Scientist: The target is a DUF7683 domain-containing protein from Chitinophagaceae.

Target sequence: MGSKNLLDKLERVERTINIYRLSDDELIDEVNIDSISFESLTKIVPPPAEDPLLYDGYRLNAEQLKELNSQVDNKIDLRFDLFYYILVCGGVYNW

Starting minibinder: QPPVWMLQRTALLLQALQAAADDESLSPEARRRARSMADYIEREFEEARRTGRRFEIEYRPEQ

Backbone model:
């Protein structure tokens, strides 16, 4: 019962770039990017047809990260020799 | 009740598991497995809600 209505309870989403260490996949940091409008985000990370709201996780390439970096105040240090970067969406639910 | 945070990927997975559990085109075994996984996620979500902690399944891409 509660699970059938879970998405109806969604109050808001929070979007981050999660930074993982290549050597052991450890999560090093989460950088909030909610300052970037969803419209701007979809131009950088085009949503696939099955996920139009970018709710899944997406590994970002260098070009996407440079563009995202140009739009945020808190610049992400890009070290592709050490880290990989995932666009992540969290939901905040009013249960 | 205070709001609870969950990865949207996990919310999508839960929705898909619930649909699979009711999908009569799938074998009874596949439906039972889907329901069991959905029940597990639901229990963990309810525990997070009860304790005020995040429901944290850390996102790790398949490698």

Colleague: All structures and binding effects here are computed, not measured.

Scientist: Does mutating the binder's tryptophan 5 to proline and phenylalanine 45 to isoleucine reduce affinity?

Colleague: Yes, predicted affinity drops sharply. Trp5, in the binder's strand, lies against target Gly90, and Phe45, in its second helix, against target Trp95. The mutant has no reliable placement. Proline suits strands poorly and isoleucine lacks an aromatic face, so either could be responsible. The starting design remains our template.

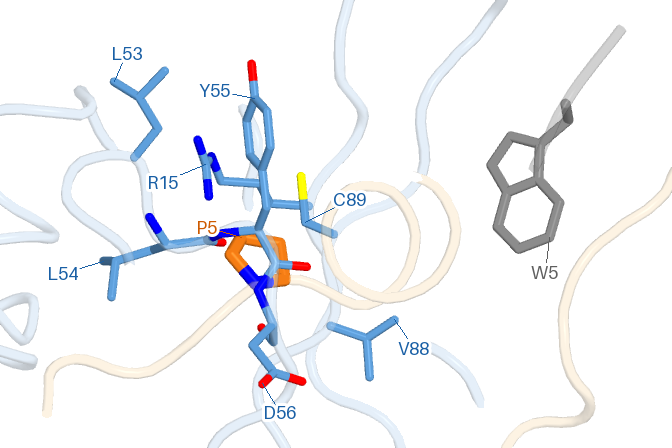
Tryptophan 5 to proline, overlaid on the earlier pose near target Tyr55, Val88 and Cys89, with the old side chain gray, the new orange and the target blue. Only one of the repeated predictions is pictured each time, with dashes for its possible hydrogen bonds; the description keeps to bonds found in a majority of the models.

Scientist: Does binding rise after leucine 12 to valine and phenylalanine 55 to leucine?

Colleague: Yes, it rises greatly in the prediction, making this the template. Position 12, in the first helix, touches target Tyr55 before and after, while the binder's loop position 55 stays off the target. Binder Trp5 gains a hydrogen bond to target Glu14 and binder Gln15 reaches target Leu7, though binder Arg9 and Tyr59 lose hydrogen bonds. Smaller valine may let the helix settle differently, but neither mutation is isolated.

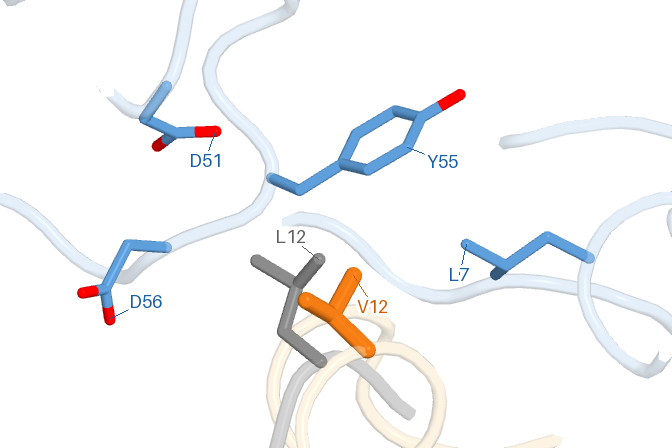
Leucine 12 to valine, with target Leu7, Tyr55 and Asp56.

Scientist: Is binding worse or better with proline 2 to phenylalanine and arginine 54 to lysine?

Colleague: Much worse, as modelled, so the template stays. Both are loop residues: Pro2 has no lasting target contact, while Arg54 forms a salt bridge with target Glu30. The mutant finds no dependable pose. Lysine keeps the charge but may miss arginine's geometry, or the new ring may interfere.

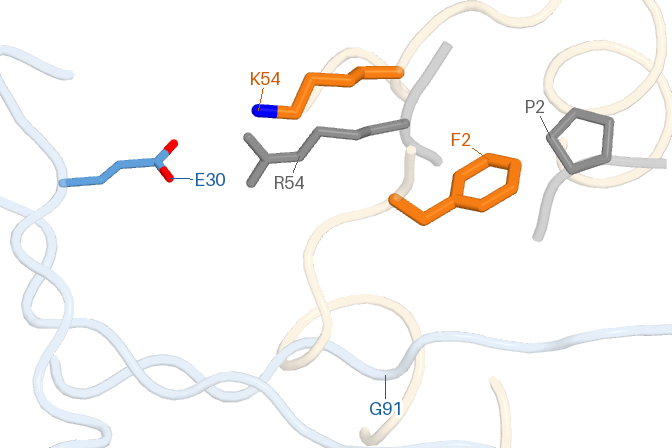
Proline 2 to phenylalanine and arginine 54 to lysine, overlaid on the earlier pose with target Glu30 and Gly91.

Scientist: Do proline 3 to leucine and arginine 49 to glutamine make the binder stick better?

Colleague: No, expected binding is far weaker, and neither is kept. Pro3, just before the strand, rests on target Val92, and Arg49, in the second helix, on target Trp95. The new complex is too uncertain to read. Losing proline's rigidity or arginine's long, charged side chain could each matter.

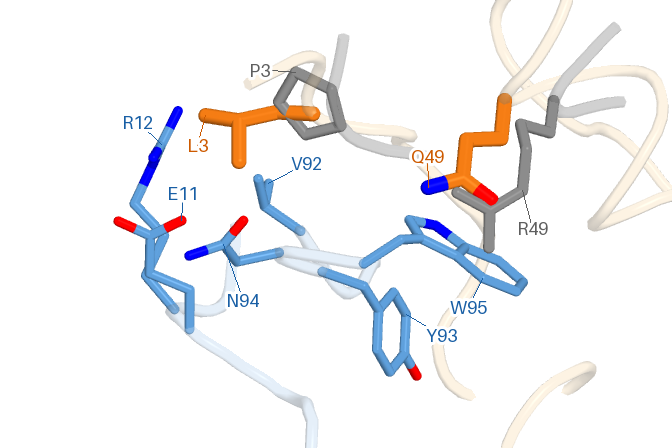
Proline 3 to leucine and arginine 49 to glutamine, with target Val92 and Trp95.

Scientist: Do leucine 14 to phenylalanine and aspartate 22 to valine lower affinity?

Colleague: No, they raise computed affinity, giving a new template. Both sit in the first helix. Leu14 touches target Leu6, whereas Phe14 also reaches target Trp95, plausibly filling a hydrophobic gap. Position 22 stays clear of the target. Binder Gln8 and Gln15 gain hydrogen bonds to target Gly91 and Asn5, respectively. This design alone cannot divide the credit.

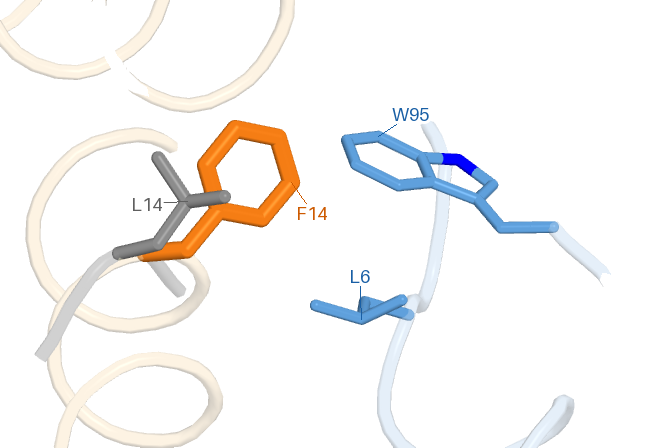
Leucine 14 to phenylalanine, with target Leu6 and Trp95.

Scientist: Tell me whether binding rises after arginine 9 to leucine.

Colleague: No, it is predicted to fall steeply, so Arg9 stays. From the first helix, it lies against target Asp56 and forms a salt bridge with it. Leucine cannot pair with that charge, which probably explains why the mutant has no convincing pose.

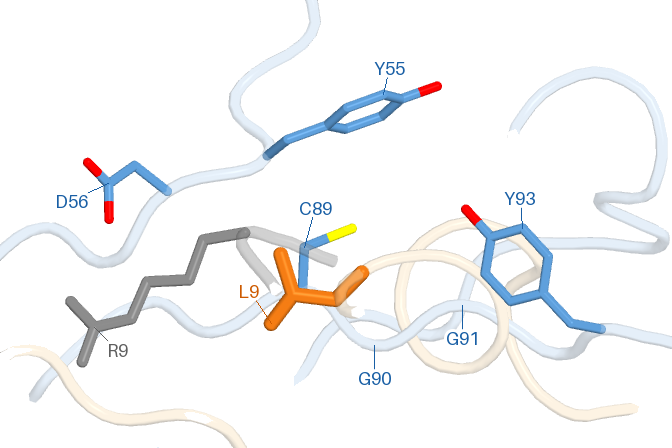
Arginine 9 to leucine, overlaid on the earlier pose with target Tyr55 and Asp56.

Scientist: Is phenylalanine 14 back to leucine worse or better?

Colleague: Far worse in the model, and we keep Phe14. The ring spans target Leu6 and Trp95, but leucine holds neither. The binder shifts, its Met6 leaves target Leu6, and its Gln8 and Gln15 lose their recently gained hydrogen bonds. Since Val22 is still present, this suggests the ring drives the earlier gain.

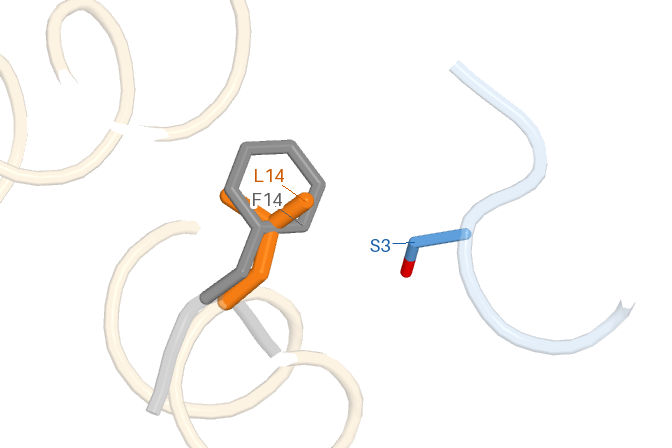
Phenylalanine 14 to leucine, with the old binder overlaid on the new pose near target Ser3.

Scientist: Does tyrosine 59 to arginine help the binder stick?

Colleague: No, it greatly weakens predicted binding, leaving the template unchanged. Tyr59, in the binder's final loop, lies on target Gly57 and Ile86. With arginine, no trustworthy pose emerges. A flexible, charged side chain may be a poor substitute for a ring on that nonpolar patch.

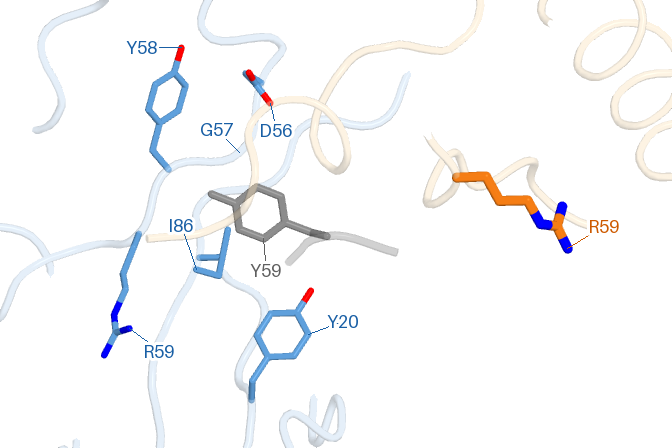
Tyrosine 59 to arginine, overlaid on the earlier pose with target Tyr20, Gly57 and Ile86.

Scientist: Does glutamine 8 to asparagine reduce affinity?

Colleague: No, expected affinity increases, and this becomes the template. At the start of the first helix, Asn8 preserves glutamine's hydrogen bonds to target Cys89, Gly91 and Tyr93. It still touches target Tyr55, but trades packing on Gly90 for Tyr93. Binder Arg9 also regains its backbone hydrogen bond with target Tyr55. The shorter amide seems to fit more snugly.

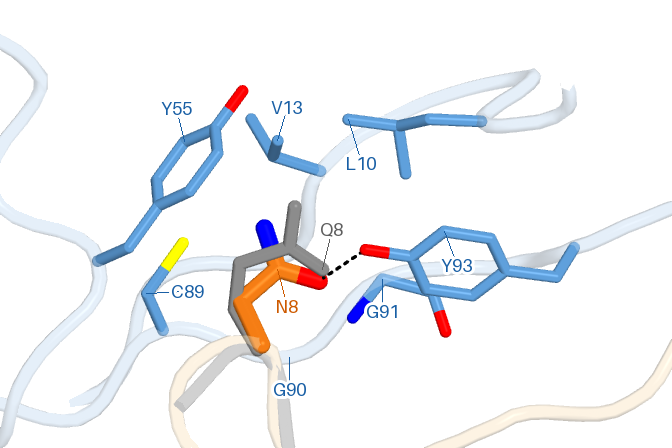
Glutamine 8 to asparagine, with target Tyr55, Cys89, Gly91 and Tyr93.

Scientist: Does binding go up after arginine 49 to alanine?

Colleague: No, computed binding goes down, so Arg49 stays. In this template it hydrogen-bonds to the backbone of target Trp95, which alanine is too short to reach. Binder Arg9 and Val12 also lose contact with target Tyr55, suggesting that the arginine helps steady the wider interface.

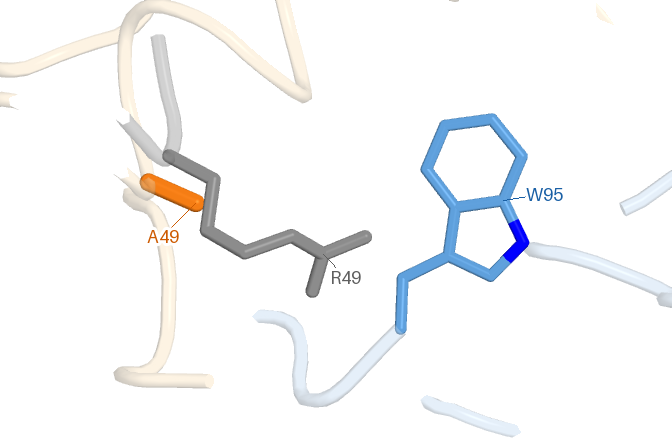
Arginine 49 to alanine, with target Trp95.

Scientist: Is binding worse or better with proline 2 to valine?

Colleague: Neither; the prediction is about the same, and the template stands. Pro2 has no stable contact, and valine only grazes target Tyr93, while binder Pro3 slips off target Val92. This loose end apparently tolerates a small substitution.

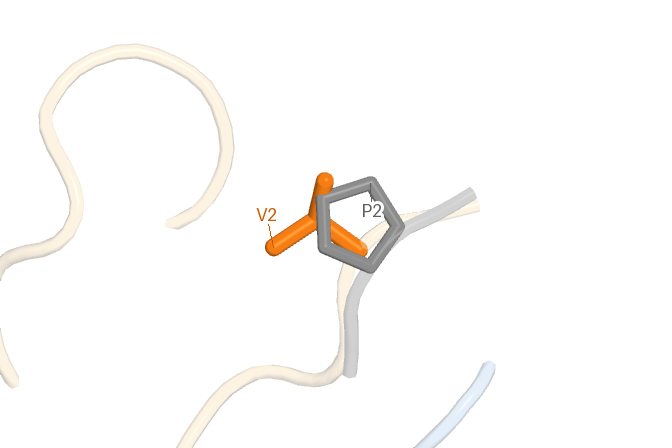
Proline 2 to valine, with no target residue close enough to draw.

Scientist: Would phenylalanine 45 to methionine and arginine 54 to isoleucine make it stick better?

Colleague: No, modelled binding is much poorer, so both are dropped. Phe45 packs against target Tyr93 and Trp95; methionine keeps Trp95 but swaps Tyr93 for Leu6. Isoleucine gives up the salt bridge to target Glu30. Lost aromatic packing, lost charge pairing or both could explain it.

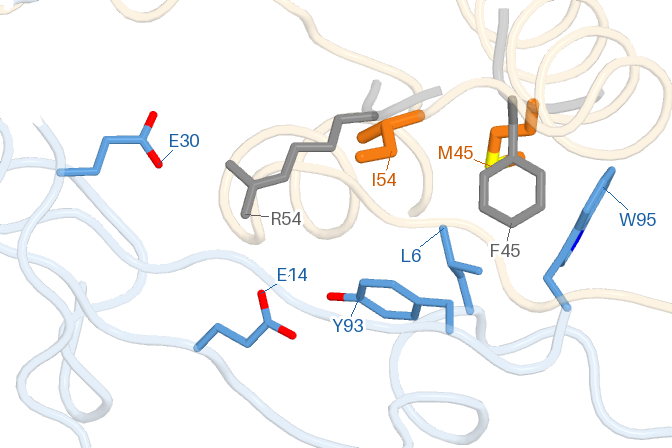
Phenylalanine 45 to methionine and arginine 54 to isoleucine, with target Leu6, Glu30, Tyr93 and Trp95.

Scientist: Do leucine 7 to alanine and phenylalanine 14 to tyrosine reduce affinity?

Colleague: Yes, predicted affinity declines, and the template holds. Binder position 7, in the strand, only brushes the target near Cys89 and Gly90 either way. Tyr14 retains target Leu6 and Trp95. Binder Ala11 gains target Leu7, while binder Glu42 loses target Trp95. These contacts don't clearly explain the decline; the hydroxyl may suit its hydrophobic surroundings poorly, or alanine may weaken the strand.

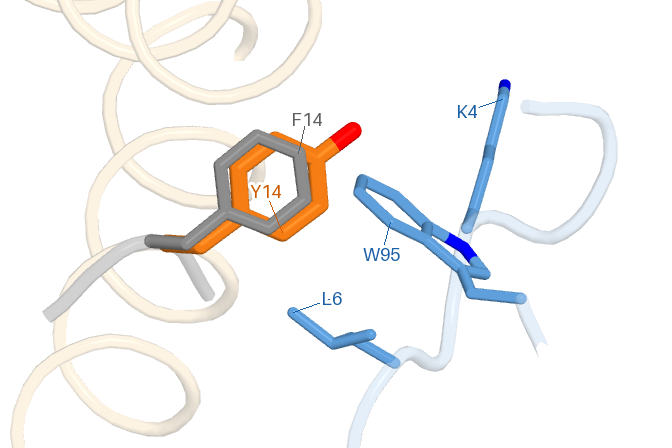
Phenylalanine 14 to tyrosine, with target Lys4, Leu6 and Trp95.

Scientist: Does binding rise after proline 3 to asparagine and methionine 6 to tyrosine?

Colleague: No, it falls heavily in the model, and neither carries forward. Pro3 covers target Val92, while Met6 pairs its backbone with target Gly91 and nestles against Leu6 and Tyr93. The mutant cannot be placed with confidence. Tyrosine may crowd a space that flexible methionine fits, or polar asparagine may suit the valine badly.

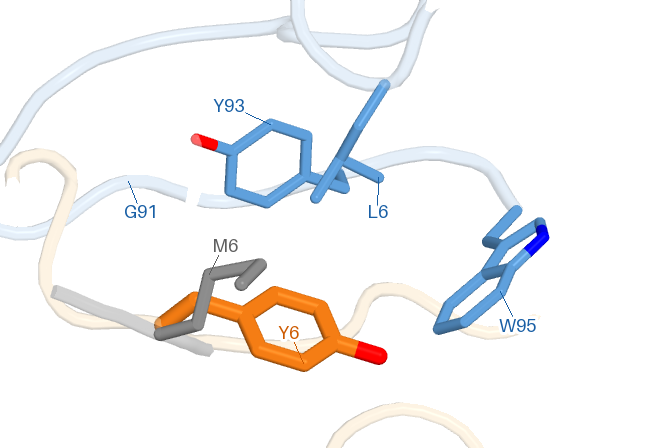
Methionine 6 to tyrosine, with target Leu6, Gly91, Tyr93 and Trp95.

Scientist: Are valine 4 to leucine and valine 12 to leucine worse or better?

Colleague: Much worse, by the prediction, so both valines stay. Leu4 keeps the strand's backbone hydrogen bond to target Tyr93 and adds contact with Trp95. Leu12 keeps target Tyr55 but loses the target's Leu7, which Val12 now touches. Binder Phe45 and Arg49 gain packing, yet Phe14 leaves target Trp95, and binder Arg9 and Gln15 lose hydrogen bonds. Extra bulk at either position may unseat the helix.

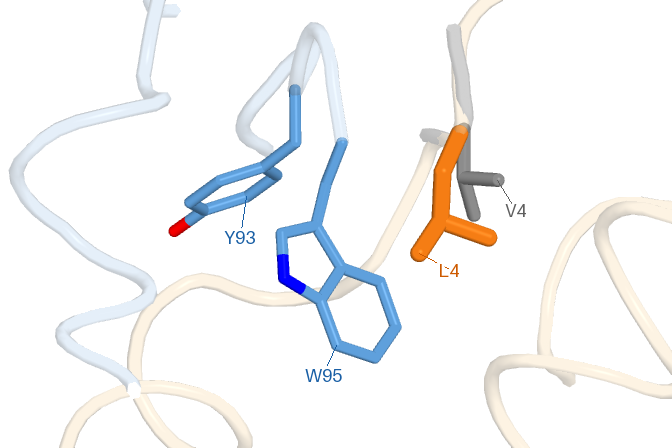
Valine 4 to leucine, with target Tyr93 and Trp95.

Scientist: Do proline 3 to tryptophan and arginine 9 to valine improve its hold?

Colleague: No, expected binding is far weaker, and the template is unchanged. Pro3 sits on target Val92 and Arg9 pairs with target Asp56, but the mutant has no credible pose. Valine, like leucine earlier, cannot form that salt bridge, which might suffice; tryptophan's share is unknown.

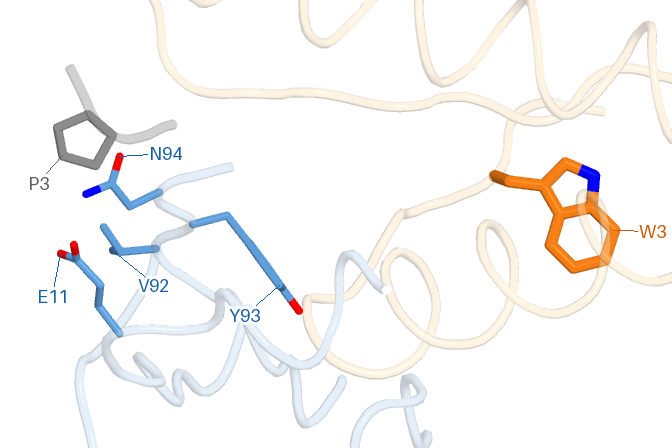
Proline 3 to tryptophan, overlaid on the earlier pose with target Glu11, Val92 and Tyr93.

Scientist: Which design is best overall?

Colleague: The one carrying Asn8, Val12, Phe14, Val22 and Leu55. Its predicted binding is far better than the starting design's, with a confidently modelled interface.

Final sequence: QPPVWMLNRTAVLFQALQAAAVDESLSPEARRRARSMADYIEREFEEARRTGRRLEIEYRPEQ

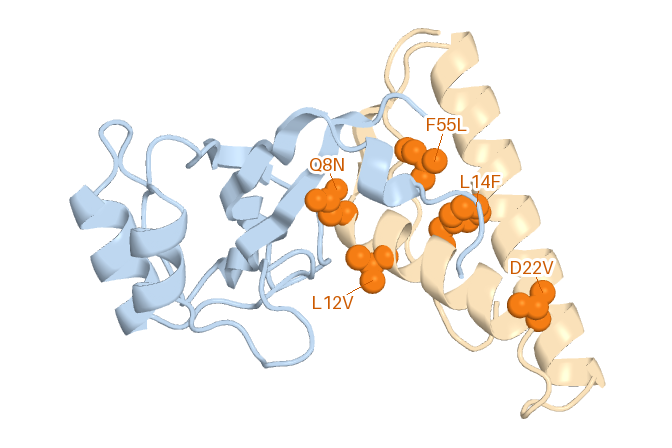
The final complex, with the target pale blue, the binder pale orange and side chains that differ from the start as orange spheres.

Scientist: What does this target want from a binder?

Colleague: The predictions favor a strand whose Val4 and Met6 pair through their backbones with target Tyr93 and Gly91, followed by a short amide, Asn8, bonding to the same target strand. They favor hydrophobic cover for target Leu6, Tyr93 and Trp95, especially from binder Phe14, supported by Met6 and Phe45. Compact Val12 appears to suit target Leu7 and Tyr55. Around these, binder Arg9 and Arg54 pair with target Asp56 and Glu30, and binder Arg49 reaches the backbone of target Trp95.

On the binder, single mutations argue against leucine at 9 or 14, alanine at 49 and arginine at 59, although Tyr59 is not among the final contacts. Replacing Pro3, Phe45 or Arg54, or enlarging positions 4, 6 and 12, also looks risky, but that evidence comes only from paired mutations.